# Nanobody variants against the copper chaperone PCu(A)C

The starting design is a nanobody that rests its three binding loops, CDR1 to CDR3, against strands and nearby loops of the copper chaperone PCu(A)C from Steroidobacter denitrificans. All structures and effects on binding here are computed estimates, not measurements.

Target: MPGCHAGYDDETRILNPRTTATPPDTVVAAAYMDIVSAHGDRLTGASTPAAERVEIHDSRLHNGVARMRPVQDVELASGRRFVFEPGGMHFMIVGLKQPLAANTRIPFILHFEHAGDISVELVVSAAGAGAVPHTHGDSHSPSAGHSH

Starting binder: QVQLVESGGGSVQAGGSLRLSCAASGSISNFKAVGWFRQAPGKEREGVAALLTVAGYTYYADSVKGRFTVSLDNAKNTVYLQMNSLKPEDTALYYCAAVNASVFSGMRPSSYQYWGQGTQVTVSA

Here is the predicted structure of the unmutated complex.
């Protein structure tokens, strides 16, 4: 992909890195993105100067019960898009030094076994994709176009 | 039209110290990261130390951890590399580099967009 990733290695692509603004008393936040490793890699962790630590969690249903499981490493299959999303695997930012404000960006560092440390910026969006109080059950889930 | 100028290189005996400086023509805080790279004769350019300019996160090569410290002085618009306990293996041309991209690898030269001309560091046994 000529010229589209100036300033970093084409081997690993990080797409749509994002999080949501937090209320004043919140010290945790979830973060999401897609990752493609052209030749395969292992994501061994993440960190941010905005918080004490980052954990990787998996919220997928297991035997009909939703639970959050900590994950130490994530295998990234060659050329496959690995999705970190609500209700699935995600990053948990723990011990925020201050609340995340909408329309800001925070640095976020991904630790890979082969690619090394890759820095991205998480885009902090307004809660619920809108600052107006709104019913969560009726929000448009497929904001990037209709899913399916 | 960003220019980076290194200074502080020279010759020193093993065990000695040097401090390299990197000055920028524009504000250093406008970059996402600034880093130090080195190239010994016949070798590939490699990352030595780097920092995120806003958040203070630092990167170090394993070979220099505990001996080198990268820092930013915003008032002087200058990034420093303090090199202590120098070894002959540290002999190289040292470059300052900067990146202004939302995604980059902190220790890979290919991620960096702006480069200085380099300053020579020579460590004799």
């Amino acid at each position: 992909m000529p010229g589209c990733h100036a300033g970093y290695d084409d081997e690993t692509r990080i797409l749509n890195p994002r999080t949501t603004a937090t209320p004043p008393d919140t010290v945790v936040a979830a973060a999401y993105m897609d990752i493609v490793s052209a030749h395969g890699d292992r994501l061994t962790g993440a960190s941010t100067p905005a918080a004490e630590r980052v954990e990787i969690h998996d919220s997928r249903l297991h035997n009909g019960v939703a639970r959050m499981r900590p994950v130490q490493d994530v295998e990234l299959a060659s050329g496959r898009r690995f999705v970190f999303e609500p209700g699935g695997m995600h990053f948990m930012i723990v011990g925020l030094k201050q609340p995340l404000a909408a329309n800001t960006r925070i640095p976020f560092i991904l630790h890979f076994e082969h690619a090394g440390d890759i820095s991205v910026e998480l885009v902090v969006s307004a809660a619920g994709a809108g600052a107006v109080p709104h019913t969560h059950g009726d929000s448009h889930s497929p904001s990037a176009g209709h899913s399916h | 039209q960003v220019q980076l100028v290194e200074s502080g290189g020279g010759s020193v005996q093993a065990g000695g110290s040097l401090r390299l400086s990197c000055a920028a023509s524009g504000s250093i805080s406008n970059f996402k990261a600034v880093g130090w790279f080195r190239q010994a004769p016949g070798k590939e350019r490699e990352g030595v130390a780097a920092l995120l300019t806003v958040a203070g996160y630092t990167y170090y090569a394993d070979s220099v951890k505990g001996r080198f410290t990268v820092s930013l002085d915003n008032a002087k618009n200058t990034v420093y590399l303090q090199m202590n306990s120098l070894k002959p293996e540290d002999t190289a041309l040292y470059y300052c580099a900067a990146v202004n991209a939302s995604v980059f690898s902190g220790m890979r030269p290919s991620s960096y967009q702006y480069w200085g001309q380099g300053t020579q560091v020579t460590v004799s046994a």

Numbering is sequential along each chain and follows no antibody scheme. In CDR1, Lys32 forms a salt bridge with target Glu121. In CDR2, Ala55 lies against target Pro49 and Pro107, Tyr57 against target Ile109, and Tyr59 against target Asp117.

In CDR3, Val103 meets target Tyr8 and Val120, while Phe104 and Gly106 pair backbone to backbone with target Ser119 and Asp117, respectively. Other hydrogen bonds reach the target's backbone: from Ser105 to Asp117, from Arg108 to His114 and Ala115, and from Ser111 to Gly7.

Every replacement is in the binder. Each mutant is made from and compared with the reference, the best design so far, which at first is the starting design.

1. How does Tyr59→Leu compare with the reference in predicted affinity? It falls short. Tyr59 lies against target Asp117, whereas the mutant cannot be placed on the target with confidence. Leucine is shorter and purely aliphatic, so it is probably a poorer neighbor for a carboxylate.

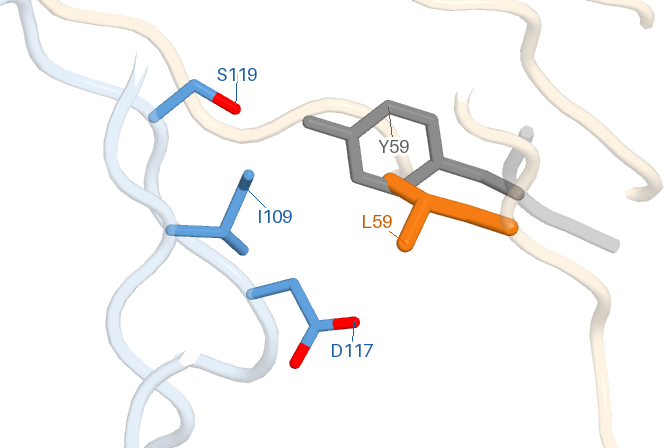
Tyr59→Leu, with the old side chain in gray, the new one in orange, and target Ile109, Asp117 and Ser119 in blue. Dashes in these pictures mark polar contacts in a single prediction; the text counts only contacts that most of the models share.

2. Does Lys32→Asn/Val103→Glu still hold onto the target as well as before? No, it is predicted to hold on less well, and no reliable pose emerges. Neutral asparagine cannot reproduce the salt bridge to target Glu121, and glutamate brings a charge to where valine meets target Tyr8 and Val120. Either replacement could be responsible.

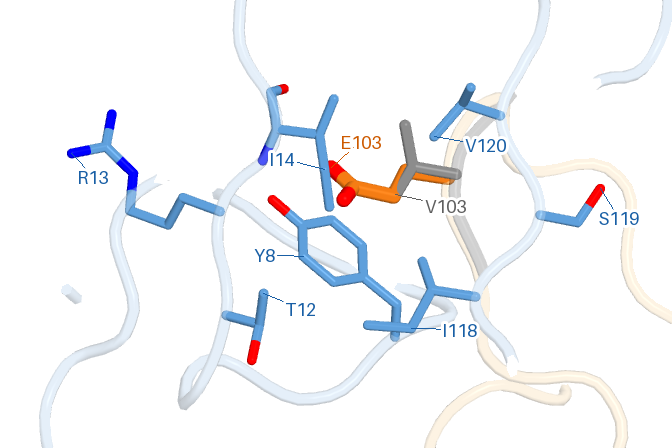
Val103→Glu, laid onto the reference pose, with target Tyr8, Ile14, Ile118 and Val120.

3. Up, down or flat: where does Ser105→Asn send predicted binding? Up. Serine hydrogen-bonds to the backbone of target Asp117, while asparagine bonds to that of target Ala115 and also rests against target Ile118. The longer side chain seems to reach the loop while covering some hydrophobic surface. This mutant becomes the reference.

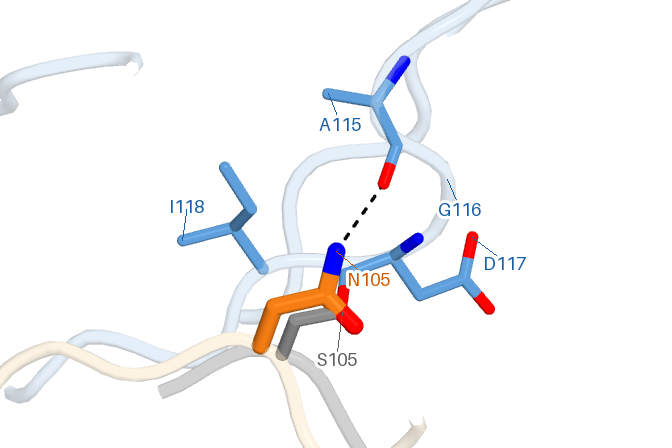
Ser105→Asn with target Ala115, Gly116, Asp117 and Ile118.

4. How does the computed affinity of Lys32→Asn/Val103→Tyr compare? It falls far short of the reference. There, Lys32 pairs with target Glu121 and Val103 sits against target Val120, but the mutant's placement is uncertain. Both mutants containing Asn32 fare worse, which suggests that the charge matters, although the bulky tyrosine may also contribute.

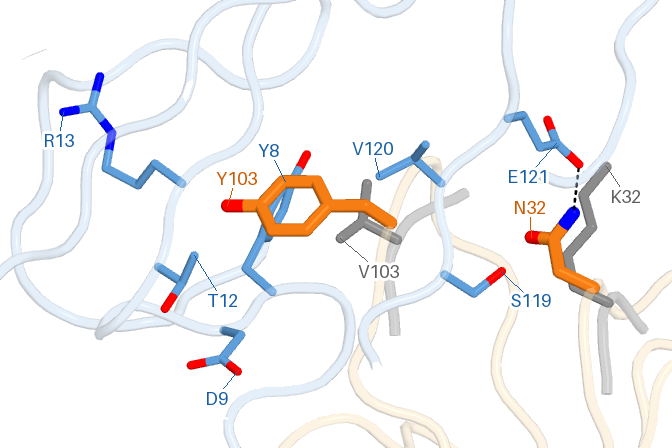
Lys32→Asn/Val103→Tyr with target Tyr8, Ser119, Val120 and Glu121.

5. Is Ser102→Thr expected to hold on as well as the reference? Yes, about as well. Serine makes a backbone-to-backbone hydrogen bond with target Glu121, while threonine only grazes target Ser119, Val120 and Glu121. The contacts do not explain why losing that bond costs so little. The reference keeps serine.

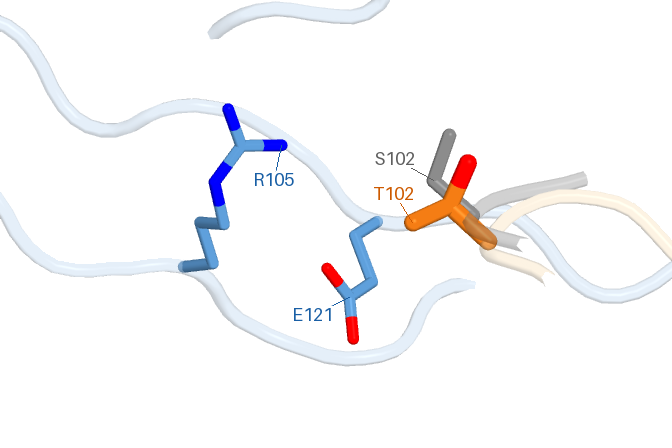
Ser102→Thr with target Arg105 and Glu121.

6. Does Tyr57→Lys move modelled binding up, move it down or leave it flat? Up, by a large margin. Tyrosine lies on target Ile109, whereas lysine forms a salt bridge with target Asp117. Elsewhere, binder Leu52 now covers target Ile109, Tyr59 gains a hydrogen bond to target Asp117, and Arg108 gains a salt bridge to target Asp9. The benefit plausibly comes from giving Asp117 polar partners while Ile109 stays covered. Lys57 is carried forward.

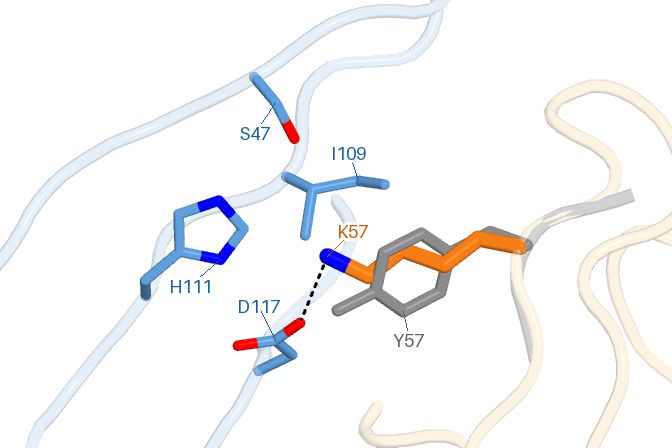
Tyr57→Lys, with the old binder laid onto the new pose, beside target Ser47, Ile109, His111 and Asp117.

7. How does Val54→Phe/Gly106→Ser measure up in predicted affinity? It outperforms the reference. Val54 hardly reaches target Pro107, but phenylalanine settles against it, and aromatic rings often pair well with proline. Binder position 106 only brushes target Asp117, before and after. The ring is the likelier cause, though neither replacement is tested alone. Both join the reference.

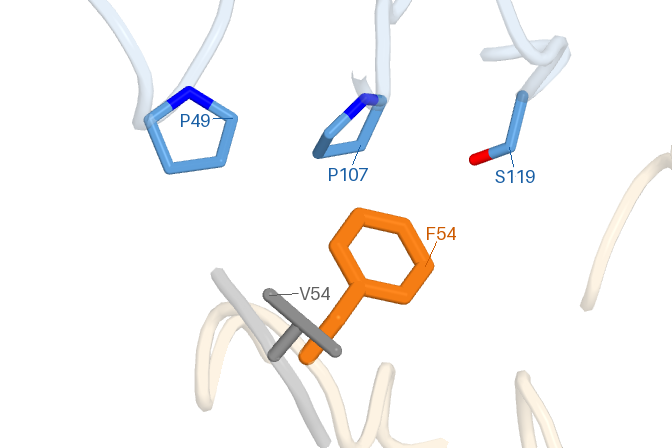
Val54→Phe with target Pro49, Pro107 and Ser119.

8. Does Tyr59→Phe keep the same hold on the target? No, its predicted hold is far weaker. The ring still lies against target Asp117, but without the hydroxyl it cannot hydrogen-bond there. The pose shifts, binder Lys57 loses its salt bridge to that aspartate, and binder Ser102 loses its backbone bond to target Glu121. The hydroxyl appears to help position the wider interface.

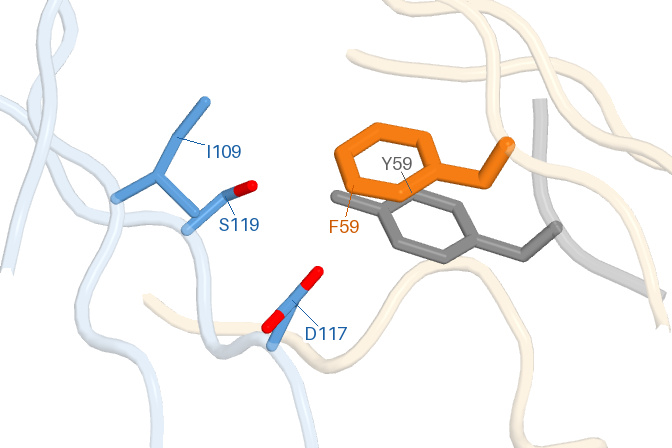
Tyr59→Phe with target Ile109, Asp117 and Ser119.

9. Up, down or flat: what does Lys57→Leu do to computed binding? Down, and steeply. The salt bridge with target Asp117 gives way to a glancing contact with target Ile109. The binder also shifts, and its Leu52 comes off that isoleucine. Since lysine beats both tyrosine and leucine, positive charge seems more useful here than hydrophobic surface.

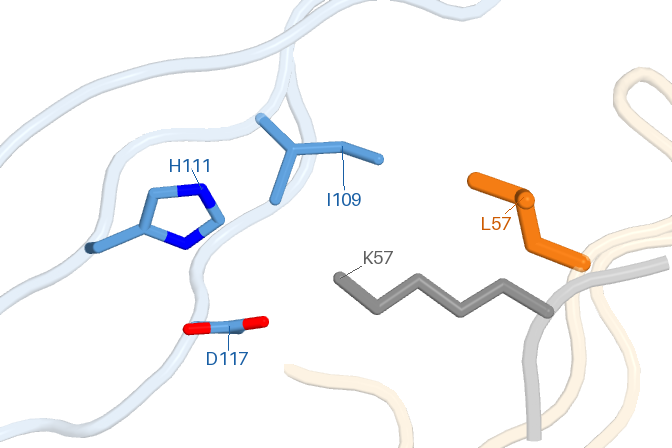
Lys57→Leu with target Ile109, His111 and Asp117.

10. Where does Asn105→Arg stand against the reference in predicted affinity? Below it. Arginine keeps the hydrogen bond to the backbone of target Ala115 and the contact with target Ile118, and it adds packing against Ala115. These contacts do not explain the loss. The pose does shift, so accommodating the long, charged side chain may carry a cost.

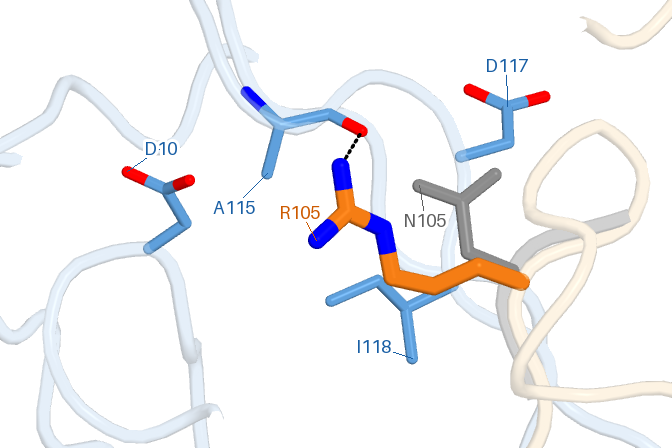
Asn105→Arg with target Asp10, Ala115, Asp117 and Ile118.

11. Does Ser102→Thr, made in the current reference, hold on as well as before? Yes, the prediction is about the same. This time the backbone bond to target Glu121 survives, and threonine also leans against that residue. The extra methyl group brings no evident advantage, and serine stays.

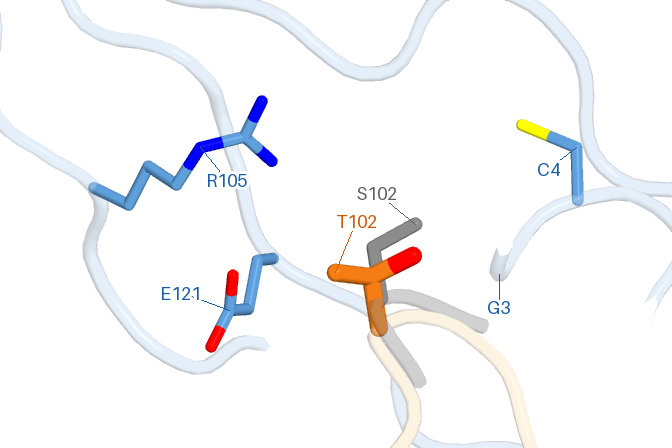
Ser102→Thr with target Gly3, Cys4, Arg105 and Glu121.

12. Is expected binding up, down or flat with Arg108→Gln? Far down. In the reference, Arg108 hydrogen-bonds to the backbone of target Asp10, while the mutant has no dependable pose. Glutamine can donate hydrogen bonds too, so arginine's reach or its charge near this acidic stretch may be what counts.

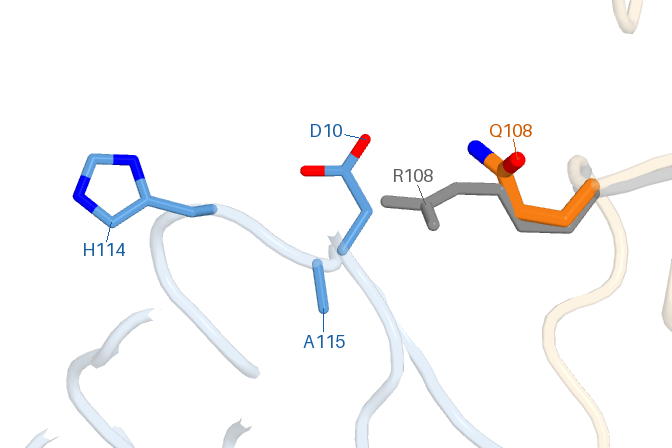
Arg108→Gln, laid onto the reference pose, with target Asp10, His114 and Ala115.

13. How does Val103→Leu compare in modelled affinity? It matches the reference closely. Valine nestles against target Ile14 and Val120, and leucine keeps these contacts while extending to target Ile118. This hydrophobic patch apparently accepts the larger side chain without rewarding it. Valine is retained.

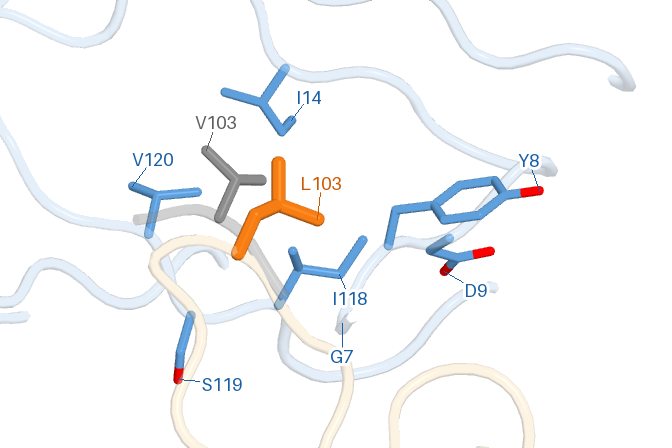
Val103→Leu with target Tyr8, Ile14, Ile118 and Val120.

14. Does Val103→Phe/Arg108→Met hold the target as well as the reference does? No, it is predicted to hold on far less well. Phenylalanine, like leucine, adds target Ile118 to valine's contacts. Methionine loses arginine's bond to target Asp10 and finds no lasting partner. Given the result for Arg108→Gln, the missing arginine is the likelier cause, but a cost from phenylalanine cannot be excluded.

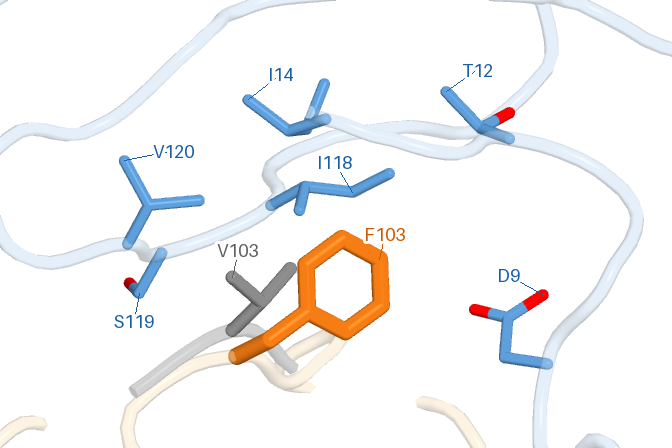
Val103→Phe with target Ile14, Ile118, Ser119 and Val120.

15. Up, down or flat: how does Ser102→Met affect predicted binding? Flat. Methionine preserves the backbone bond to target Glu121 and lays its side chain against the target's Arg105. With serine, threonine and methionine faring alike, this side chain seems to matter little. The reference is unchanged.

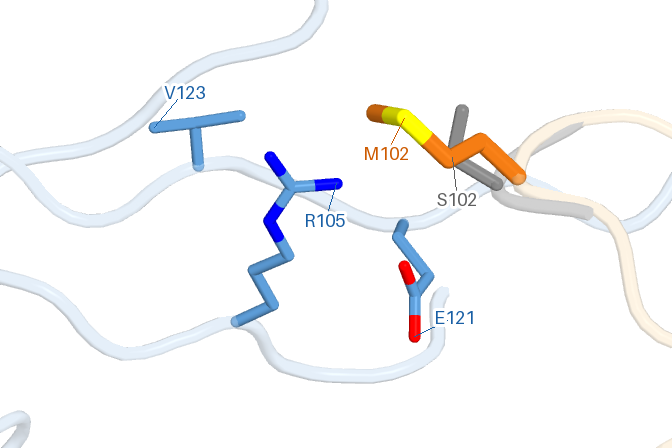
Ser102→Met with target Arg105, Glu121 and Val123.

The best design overall is mutant 7, which carries Val54→Phe/Tyr57→Lys/Ser105→Asn/Gly106→Ser relative to the start. It is predicted to bind far better than the starting design, and its interface is modelled with confidence.

Final binder: QVQLVESGGGSVQAGGSLRLSCAASGSISNFKAVGWFRQAPGKEREGVAALLTFAGKTYYADSVKGRFTVSLDNAKNTVYLQMNSLKPEDTALYYCAAVNASVFNSMRPSSYQYWGQGTQVTVSA

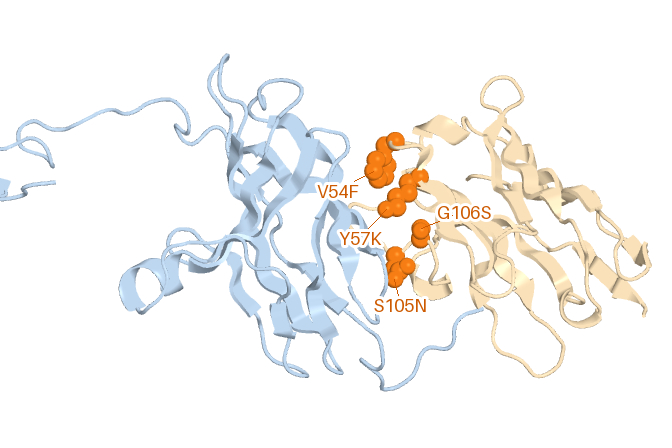
The whole final complex, with the target in pale blue, the binder in pale orange, and side chains that differ from the start as orange spheres.

Against this target, the predictions favor polar partners for target Asp117: a positive lysine at binder position 57 and a tyrosine, with its hydroxyl, at 59. In CDR3 they favor arginine at 108, reaching the backbone of target Asp10, and asparagine over serine or arginine at 105, beside target Ala115 and Ile118. Lys32 opposite target Glu121 also looks worth keeping, though it is never replaced alone.

Hydrophobic contacts accompany these bonds. Binder Leu52 covers target Ile109, and valine or leucine at 103 covers target Ile14 and Val120. Phe54, favored together with Ser106, covers target Pro107. Binder positions 102 and 104 pair with the target strand through their backbones, and 102 tolerates several side chains.

The predictions argue against leucine or tyrosine at binder position 57, losing the hydroxyl at 59, and neutral substitutes for Arg108. Glutamate and aromatic rings at 103 also call for caution, although they appear only alongside other replacements.